Nanobody design against a Lentisphaeria FeS assembly SUF system protein

Target, the FeS assembly SUF system protein from a Lentisphaeria bacterium: MITKKQEAVEVEEEIVLTKEGLYDVIRPVIDPDIGISIVDLGLIYDILIEDSGMIEVEMTMTTPACPYGPQLVGEVEYMLRQTKGVTDVHVEIVWDPPWSIDKMDEATRLNLGLDL

Starting binder, a 121-residue nanobody (VHH): QVQLVETGGGSVQAGDSLTLSCAASERLSSFLVMGWYRQVPGKEREPVAALLVAFDITNYADSVEGRFTISRDNAKNTMYLRMSSLKPEDTAVYYCAAVSRRDPLFEIRYWGQGTQVTVSS

Predicted starting complex, target first:
Amino acid sequence: MITKKQEAVEVEEEIVLTKEGLYDVIRPVIDPDIGISIVDLGLIYDILIEDSGMIEVEMTMTTPACPYGPQLVGEVEYMLRQTKGVTDVHVEIVWDPPWSIDKMDEATRLNLGLDL
Amino acid sequence: QVQLVETGGGSVQAGDSLTLSCAASERLSSFLVMGWYRQVPGKEREPVAALLVAFDITNYADSVEGRFTISRDNAKNTMYLRMSSLKPEDTAVYYCAAVSRRDPLFEIRYWGQGTQVTVSS
């Protein structure tokens, strides 16, 4: 953690990327078939932050037949690239493990009546 | 306004099968989630089965898994619950419920009036 950084140049505030913060950045991305945030659905398996500011995202879909995969990938990339401190973004669609209702955020599952 | 109507309840013997119907006032594709709940007098309503409508993904309570099955007929705007190998413990009022895709906060759940299922030993 760096609380102050002052050099010969007047410097902007130190930007600290966190996994939790990046999940929040992409939370507004909505699965158009379901109408729920892709984060709350559990479609984002991991976000990795490299020292360079390169972001690696592992993402899945609820079904391989979903026609919105490329659109959702593009939205995730766009939102992350707009985040200060992010230098590049790579999103990989993965199918293992397959998505299931258990991947969904617990509060969302409860609210929808899916927590059986 | 969404309306859900359950039918098909009745009195049966242990081991019998029964199929409940939930007729909706609009297309099933307008719902995000549909499901079945049941309530025994003096107890809280409990979830039995759920359907994530867009993808036909189903989930069941442990107590009914393997015995109960959700199906649907989109042309009739109707969801079904086929109940097999019924037990006295399945005796309850069964409710159909749905969450509309048009409610972006998913806060409004629509309920039917319920249908009684009684299983005698």

The site was largely hydrophobic and built mostly from target loops. It included one stretch from Asp33 to Ile36 and another from the helical Asn111 and Leu112 to Leu116, along with Thr62, Trp99 and Ile101. The starting nanobody met it with all three CDRs and with framework Pro47. Residues are numbered sequentially along each chain, not by an antibody scheme.

All structures and all effects on binding were computed rather than measured. Each mutant was made from, and compared with, the best design so far, called the template.

1. With F106W and R109Y in CDR3, the binder was predicted to bind the target less readily. In the template, Phe106 lay against target Ile36 and Leu112, while binder Arg109 only grazed target Asn111, Leu112 and Gly113. The mutant could not be placed reliably on the target, so there were no new contacts to explain the loss. Neither change was kept.

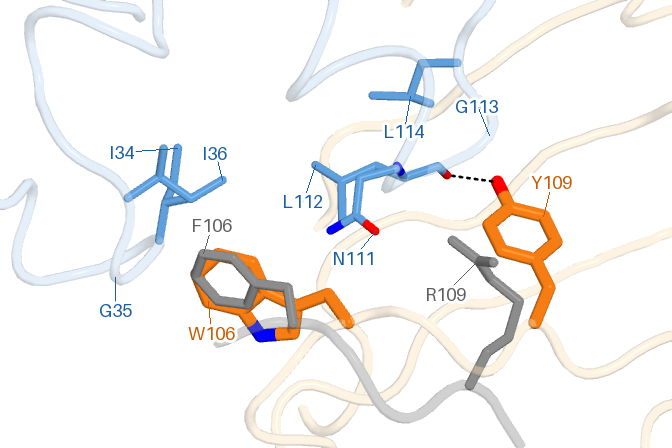
F106W and R109Y near target Ile36, Asn111, Leu112 and Gly113, with old side chains in gray, new ones in orange and target residues in blue. Each close-up shows one of several predicted models, with close polar atoms joined by dashes; the text goes by what most predictions agree on, which may be fewer bonds.

2. The L52V, F106L mutant was built from the template and was modelled as neither clearly stronger nor weaker. In CDR2, Leu52 had touched target Ile34, whereas valine touched target Leu114. Leucine at binder position 106 held on to target Ile36 but gave up Leu112. The smaller hydrophobic side chains seemed to be tolerated together without adding anything, and the template stayed.

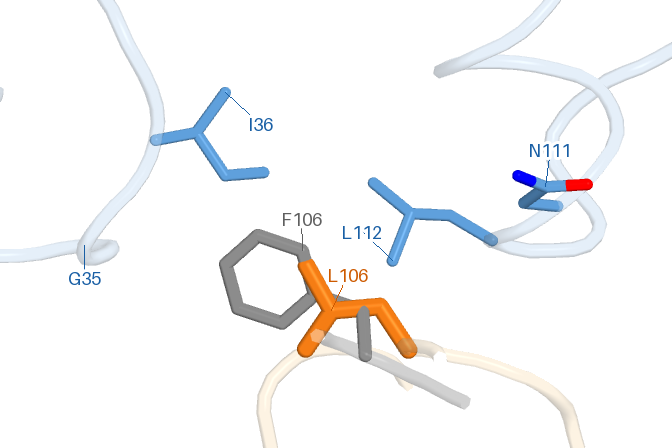
F106L beside target Gly35, Ile36, Asn111 and Leu112.

3. On this prediction, F55Y with N59E left binding about the same. Tyrosine kept the contacts of binder Phe55 with target Asp33, Ile34 and Thr62, and added Thr63. Glutamate rested on target Ile101 and Leu116 as binder Asn59 had, but lost the hydrogen bond to the backbone of target Leu114, plausibly because a carboxylate lacks the amide's donor group. The effects may have been small or may have cancelled. Both changes were dropped.

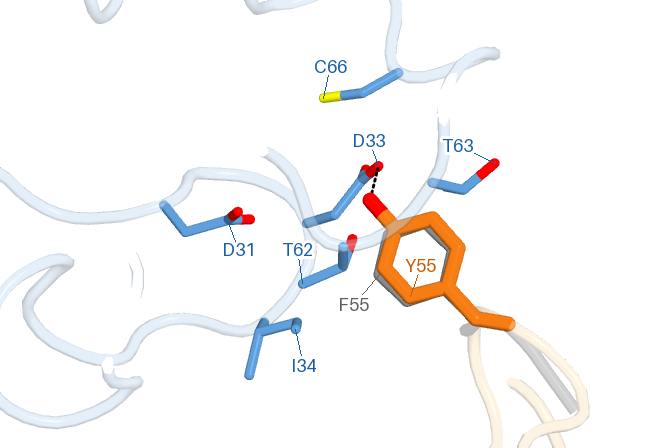
F55Y beside target Asp33, Ile34, Thr62 and Thr63.

4. The mutant carrying V33L, L52Q, T58S and R101Q behaved in the model as a compromised binder. In the template, Val33 sat against target Leu112 and Leu114, and Leu52 against target Ile34. Binder Thr58 brushed target Ile101, and binder Arg101 hydrogen-bonded to the backbone of target Asp33. Crowding at position 33 or a polar group at 52 could have disturbed the hydrophobic fit, but the mutant's position on the target was too uncertain to tell. It was set aside.

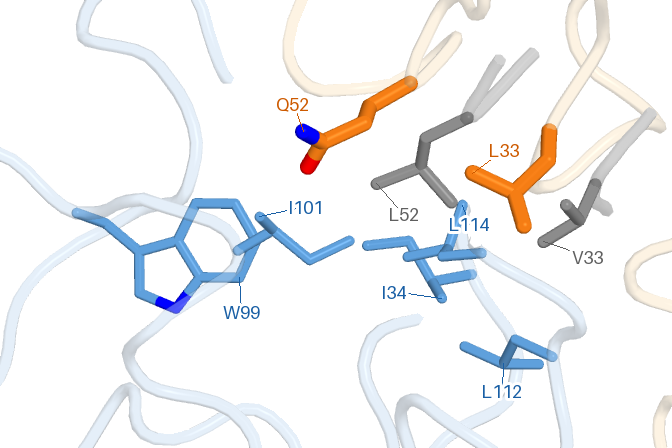
L52Q and V33L among target Ile34, Trp99, Ile101, Leu112 and Leu114.

5. Given V33F and A50Y, the binder was expected to bind less readily. Its Val33 and Ala50 had both packed against target Leu114, with the valine also reaching target Leu112. No dependable bound arrangement emerged for the mutant. Two aromatic rings may have been too bulky where small side chains had left room for the target's leucines, though neither was tested alone. The template was retained.

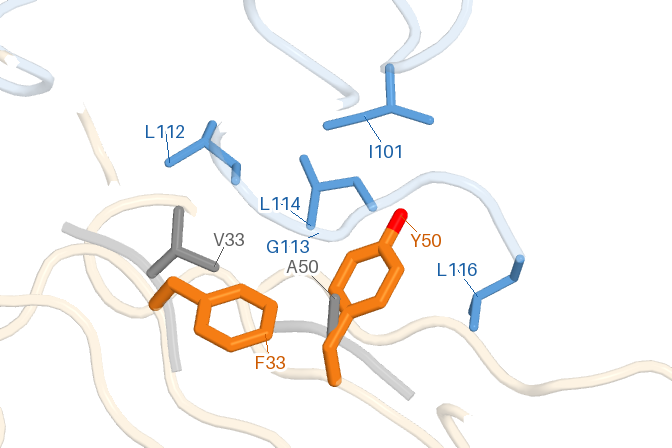
A50Y and V33F near target Leu112, Leu114 and Leu116.

6. A mutant with L52M, F55T, N59M and R109Q was built next, and its predicted binding roughly matched the template's. Binder Met52 kept target Ile34 and added Ile101, while binder Thr55 retained only Ile34 from the phenylalanine's target contacts. Binder Met59 stayed on target Ile101 and Leu116 without the asparagine's hydrogen bond, and binder Gln109 made no lasting contact. Elsewhere, binder Phe106 gained a main-chain hydrogen bond with the backbone of target Leu112, and binder Glu107 met target Asn111. Gains may have offset losses, and nothing was carried forward.

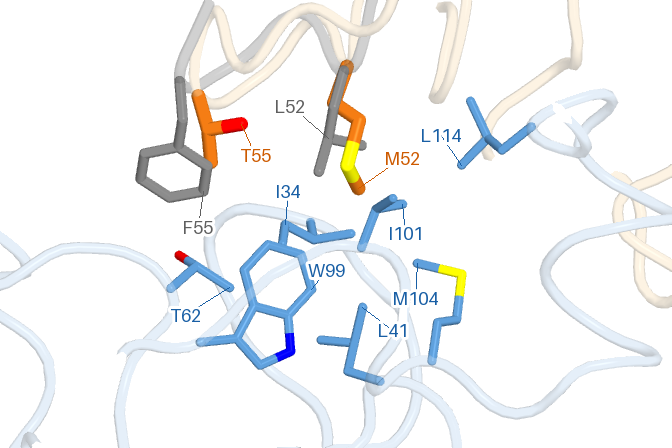
F55T and L52M near target Ile34, Thr62, Trp99 and Ile101.

7. On this prediction, F55L made binding much stronger. The phenylalanine had lain on target Asp33, Ile34 and Thr62; leucine kept Ile34 and Thr62 but exchanged Asp33 for Trp99. Binder Leu52 now met target Leu114, and binder Arg109 gained a hydrogen bond to the backbone of target Leu112, although binder Asn59 came off target Ile101. The branched aliphatic side chain probably fitted the nonpolar surface of target Ile34 and Trp99 better than a flat ring did, letting the rest of the binder settle. This mutant became the template.

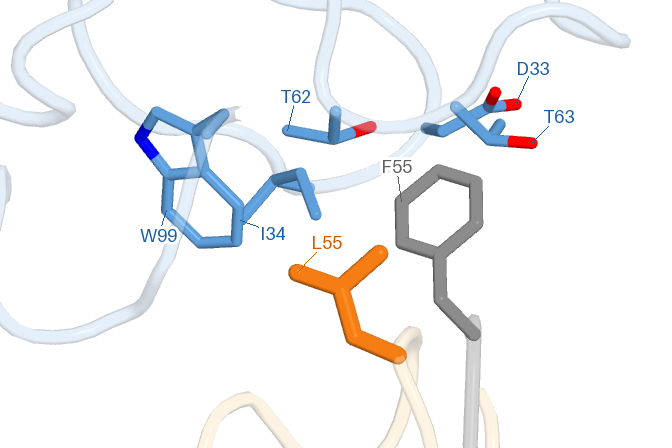
F55L beside target Asp33, Ile34, Thr62 and Trp99.

8. Mutant F106M behaved as a poorer binder in the prediction. In the template, Phe106 packed against target Ile36 and Leu112 and made a backbone hydrogen bond to target Asn111. Methionine kept only the Leu112 contact, and binder Leu52 slipped off target Leu114. Since leucine at 106 had held target Ile36 and been tolerated in mutant 2, losing that contact with nothing to replace it may have been the cost here. Phe106 stayed.

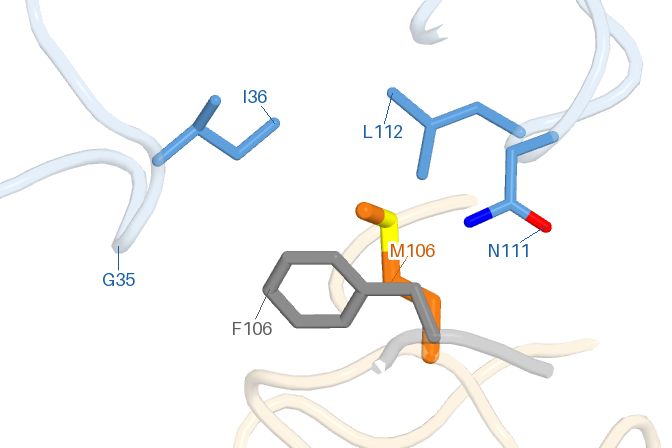
F106M beside target Gly35, Ile36, Asn111 and Leu112.

9. With L51I, N59D, F106P and R109K, the binder was predicted to bind far less readily. Its residue 51 lost a faint contact with target Leu114, and its Asp59 kept target Leu116 but not the hydrogen bond to Leu114. Binder Pro106 only skimmed target Asn111 and Leu112. Binder Arg109 had bonded to the backbones of those same residues, whereas lysine reached only Asn111. Binder Val99 gained packing on target Leu112, but binder Leu52 left target Leu114. The losses along this stretch probably added up, and the set was discarded.

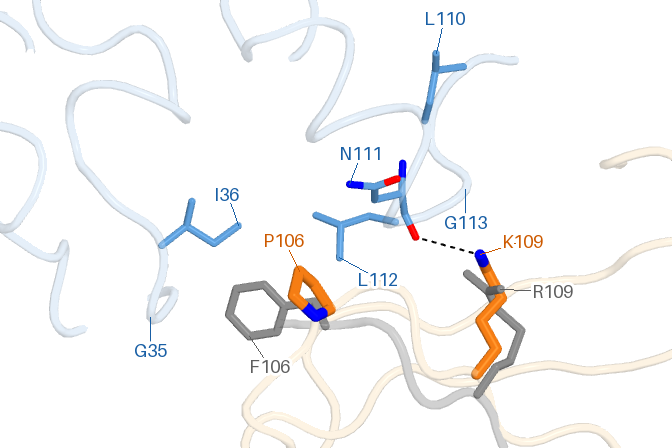
F106P and R109K near target Ile36, Asn111 and Leu112.

10. The L51E, V99G mutant was computed to be a weaker binder than the template. Binder Leu51 and Val99 had only lightly touched target Leu114 and Leu112, respectively, and neither replacement held a contact. CDR3 engaged differently: its Glu107 and Ile108 picked up contacts at target Asn111 and Leu112, while its Arg109 lost its hydrogen bonds there. Binder Leu52 again left target Leu114. The new charge or the flexible glycine may have acted indirectly, through loop shape. Neither was kept.

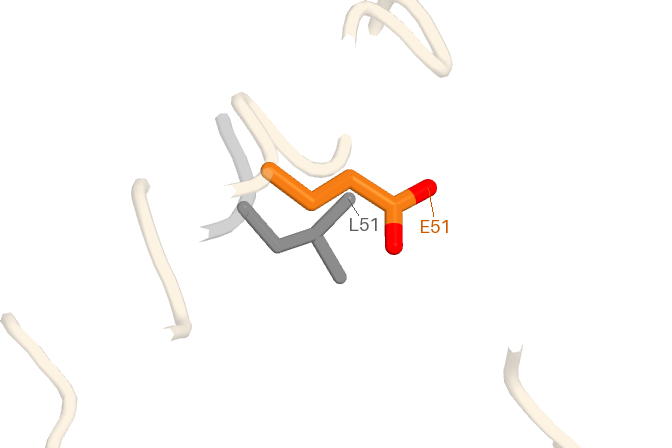
L51E on the binder, with no target residue close enough to be drawn.

11. According to the model, V99I with R101K made binding stronger. Binder Ile99 packed against target Leu112, which the valine had scarcely reached. Binder Lys101 preserved the arginine's hydrogen bond to the backbone of target Asp33. An extra carbon filling space beside the target leucine was the simplest reading, although the two changes were not separated. Both entered the template.

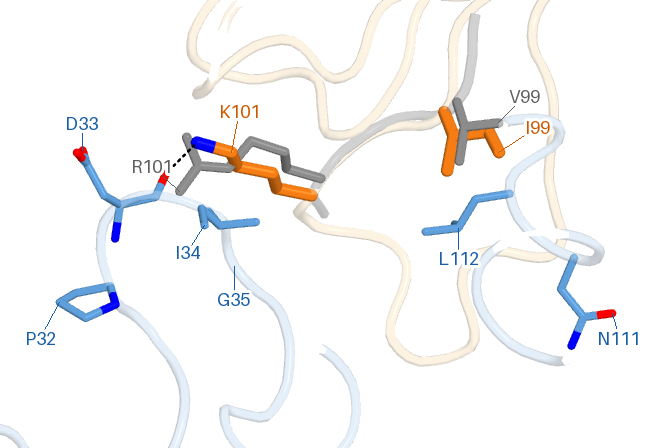
R101K and V99I near target Asp33, Gly35 and Leu112.

12. The mutant combining L51A, L52V, L55V and N59F behaved as a severely compromised binder in the prediction. Binder Val55 touched target Ile34 but lost the leucine's reach to target Thr62 and Trp99. Binder Val52 stayed on target Leu114, while binder Ala50 and Ala51 no longer touched it. Binder Phe59 lay on target Ile101, Leu114 and Leu116, without the asparagine's hydrogen bond. Shortening three CDR2 leucines probably loosened the packing, but no single change could be blamed. The template stood.

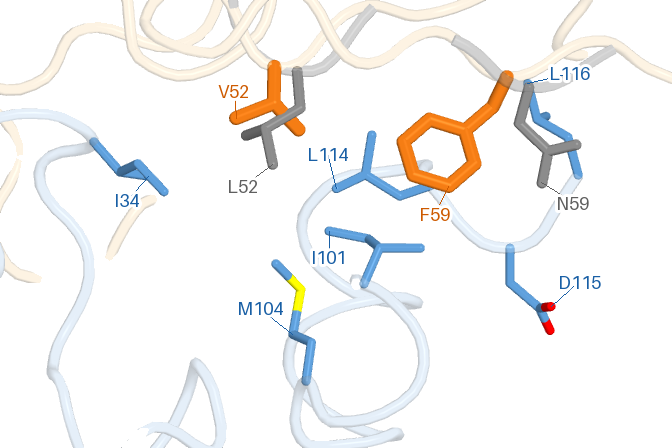
N59F and L52V near target Ile34, Ile101, Leu114 and Leu116.

13. Carrying F31I and L32V in CDR1, the binder was predicted to bind more readily. Its residue 31 had no stable target contact before or after. Its Leu32 had touched target Ile34, Ile36 and Leu112, whereas valine kept only Ile36, and binder Lys101 gained packing on target Gly35. These contacts did not readily explain the improvement. Both changes were carried forward.

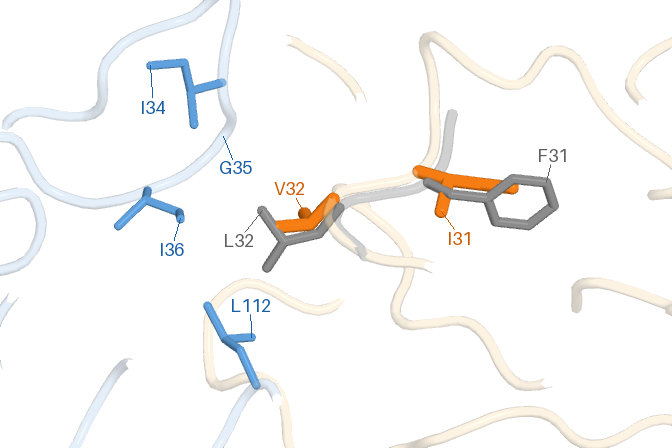
L32V and F31I near target Ile34, Gly35, Ile36 and Leu112.

14. The A50Q, I57N mutant was built from that template and was modelled as about equally strong. Binder Ala50 had touched target Leu114, and glutamine reached target Leu116 instead. Binder Ile57 had rested on target Trp99 and Ile101, while asparagine merely grazed Ile101. Binder Asn59 also lost its bond to the backbone of target Leu114. This part of CDR2 appeared to tolerate polar side chains, at least as a pair, but the template was left unchanged.

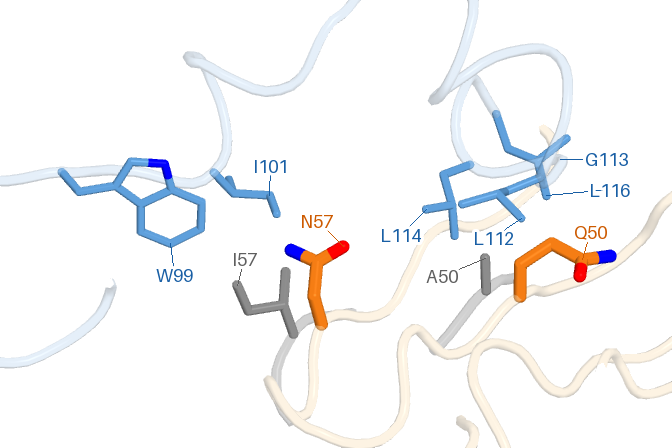
A50Q and I57N near target Trp99, Ile101, Leu114 and Leu116.

15. On this prediction, L55T made binding much weaker. Leucine had spanned target Ile34, Thr62 and Trp99, and the shorter, more polar threonine reached only Ile34, like valine in mutant 12. This pointed to a need for leucine's nonpolar reach. Threonine had shown no clear cost in mutant 6, but there it came with other changes and replaced phenylalanine, which also missed target Trp99. Leu55 was retained.

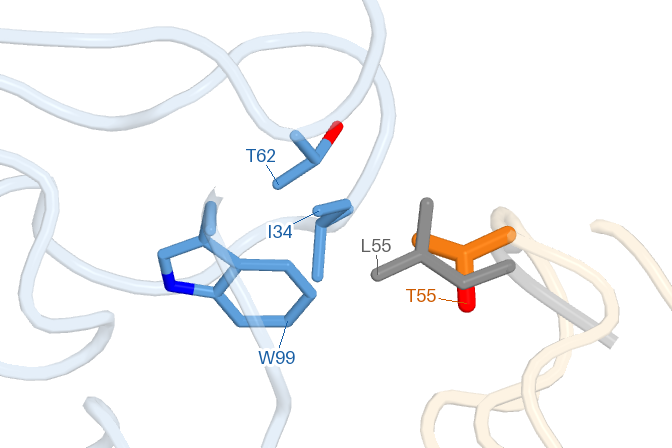
L55T beside target Ile34, Thr62 and Trp99.

16. The mutant with N59Y, S100P, L105V and E107R behaved in the model as an improved binder. Binder Tyr59 kept target Leu116 and packed against Leu114 in place of the asparagine's hydrogen bond. Binder Arg107 bonded to the backbone of target Gly35, where glutamate had made no steady contact. Binder position 100 remained off the target, and position 105 lost a light touch on target Asn111. Binder Leu52 gained target Ile101 and binder Pro104 gained target Ile30, while binder Leu55 left target Thr62 and binder Phe106 left target Ile36 and Leu112. CDR3 seemed to have repositioned, and the gain could not be assigned to any one change. All four were kept.

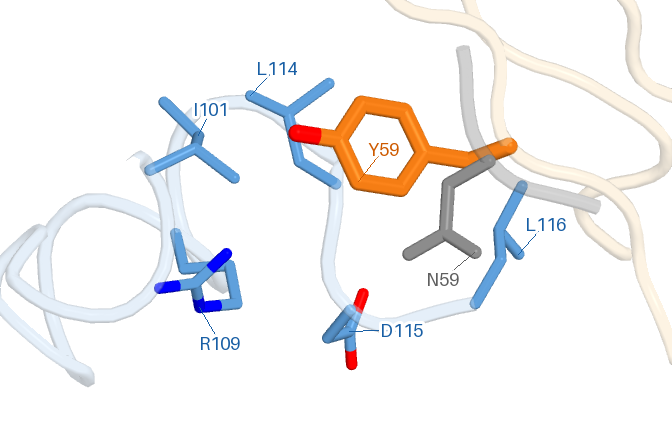
N59Y near target Ile101, Leu114, Asp115 and Leu116.

Mutant 16 was the best design overall, with a confidently modelled interface and much stronger predicted binding than the start. It carried F31I, L32V, F55L, N59Y, V99I, S100P, R101K, L105V and E107R.

Final sequence: QVQLVETGGGSVQAGDSLTLSCAASERLSSIVVMGWYRQVPGKEREPVAALLVALDITYYADSVEGRFTISRDNAKNTMYLRMSSLKPEDTAVYYCAAIPKRDPVFRIRYWGQGTQVTVSS

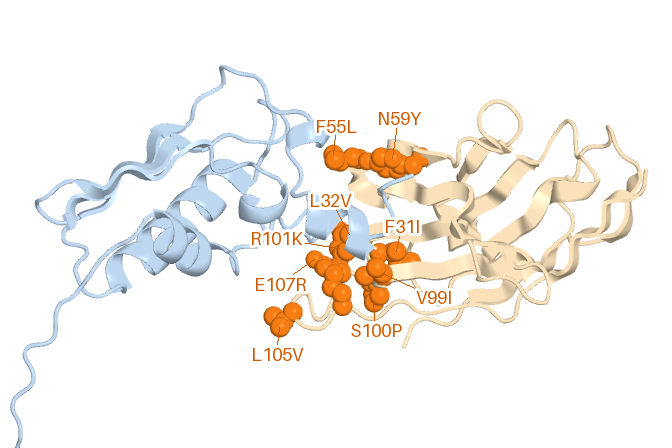
The whole final complex, with the target in pale blue, the binder in pale orange and side chains that differ from the start as orange spheres.

For this target, the predictions favored closely sized hydrophobic side chains, supported by hydrogen bonds to the target's backbone. The clearest preference was for leucine at binder position 55, against target Ile34 and Trp99, where single changes placed it far above both phenylalanine and threonine. Target Leu112, Leu114 and Leu116 were covered by binder Val33, Pro47, Leu52, Tyr59 and Ile99, and target Ile36 by binder Val32. In CDR3, the long donor side chains of Lys101, Arg107 and Arg109 reached the backbones of target Asp33, Gly35 and Asn111, respectively. Apart from Leu55, the new residues arrived in groups and were supported only as combinations.

The predictions argued against short, beta-branched residues at binder position 55 and against paired aromatics at 33 and 50. They also disfavored glutamate at 51 together with glycine at 99, and methionine at 106, where no mutant that replaced the phenylalanine improved on its template.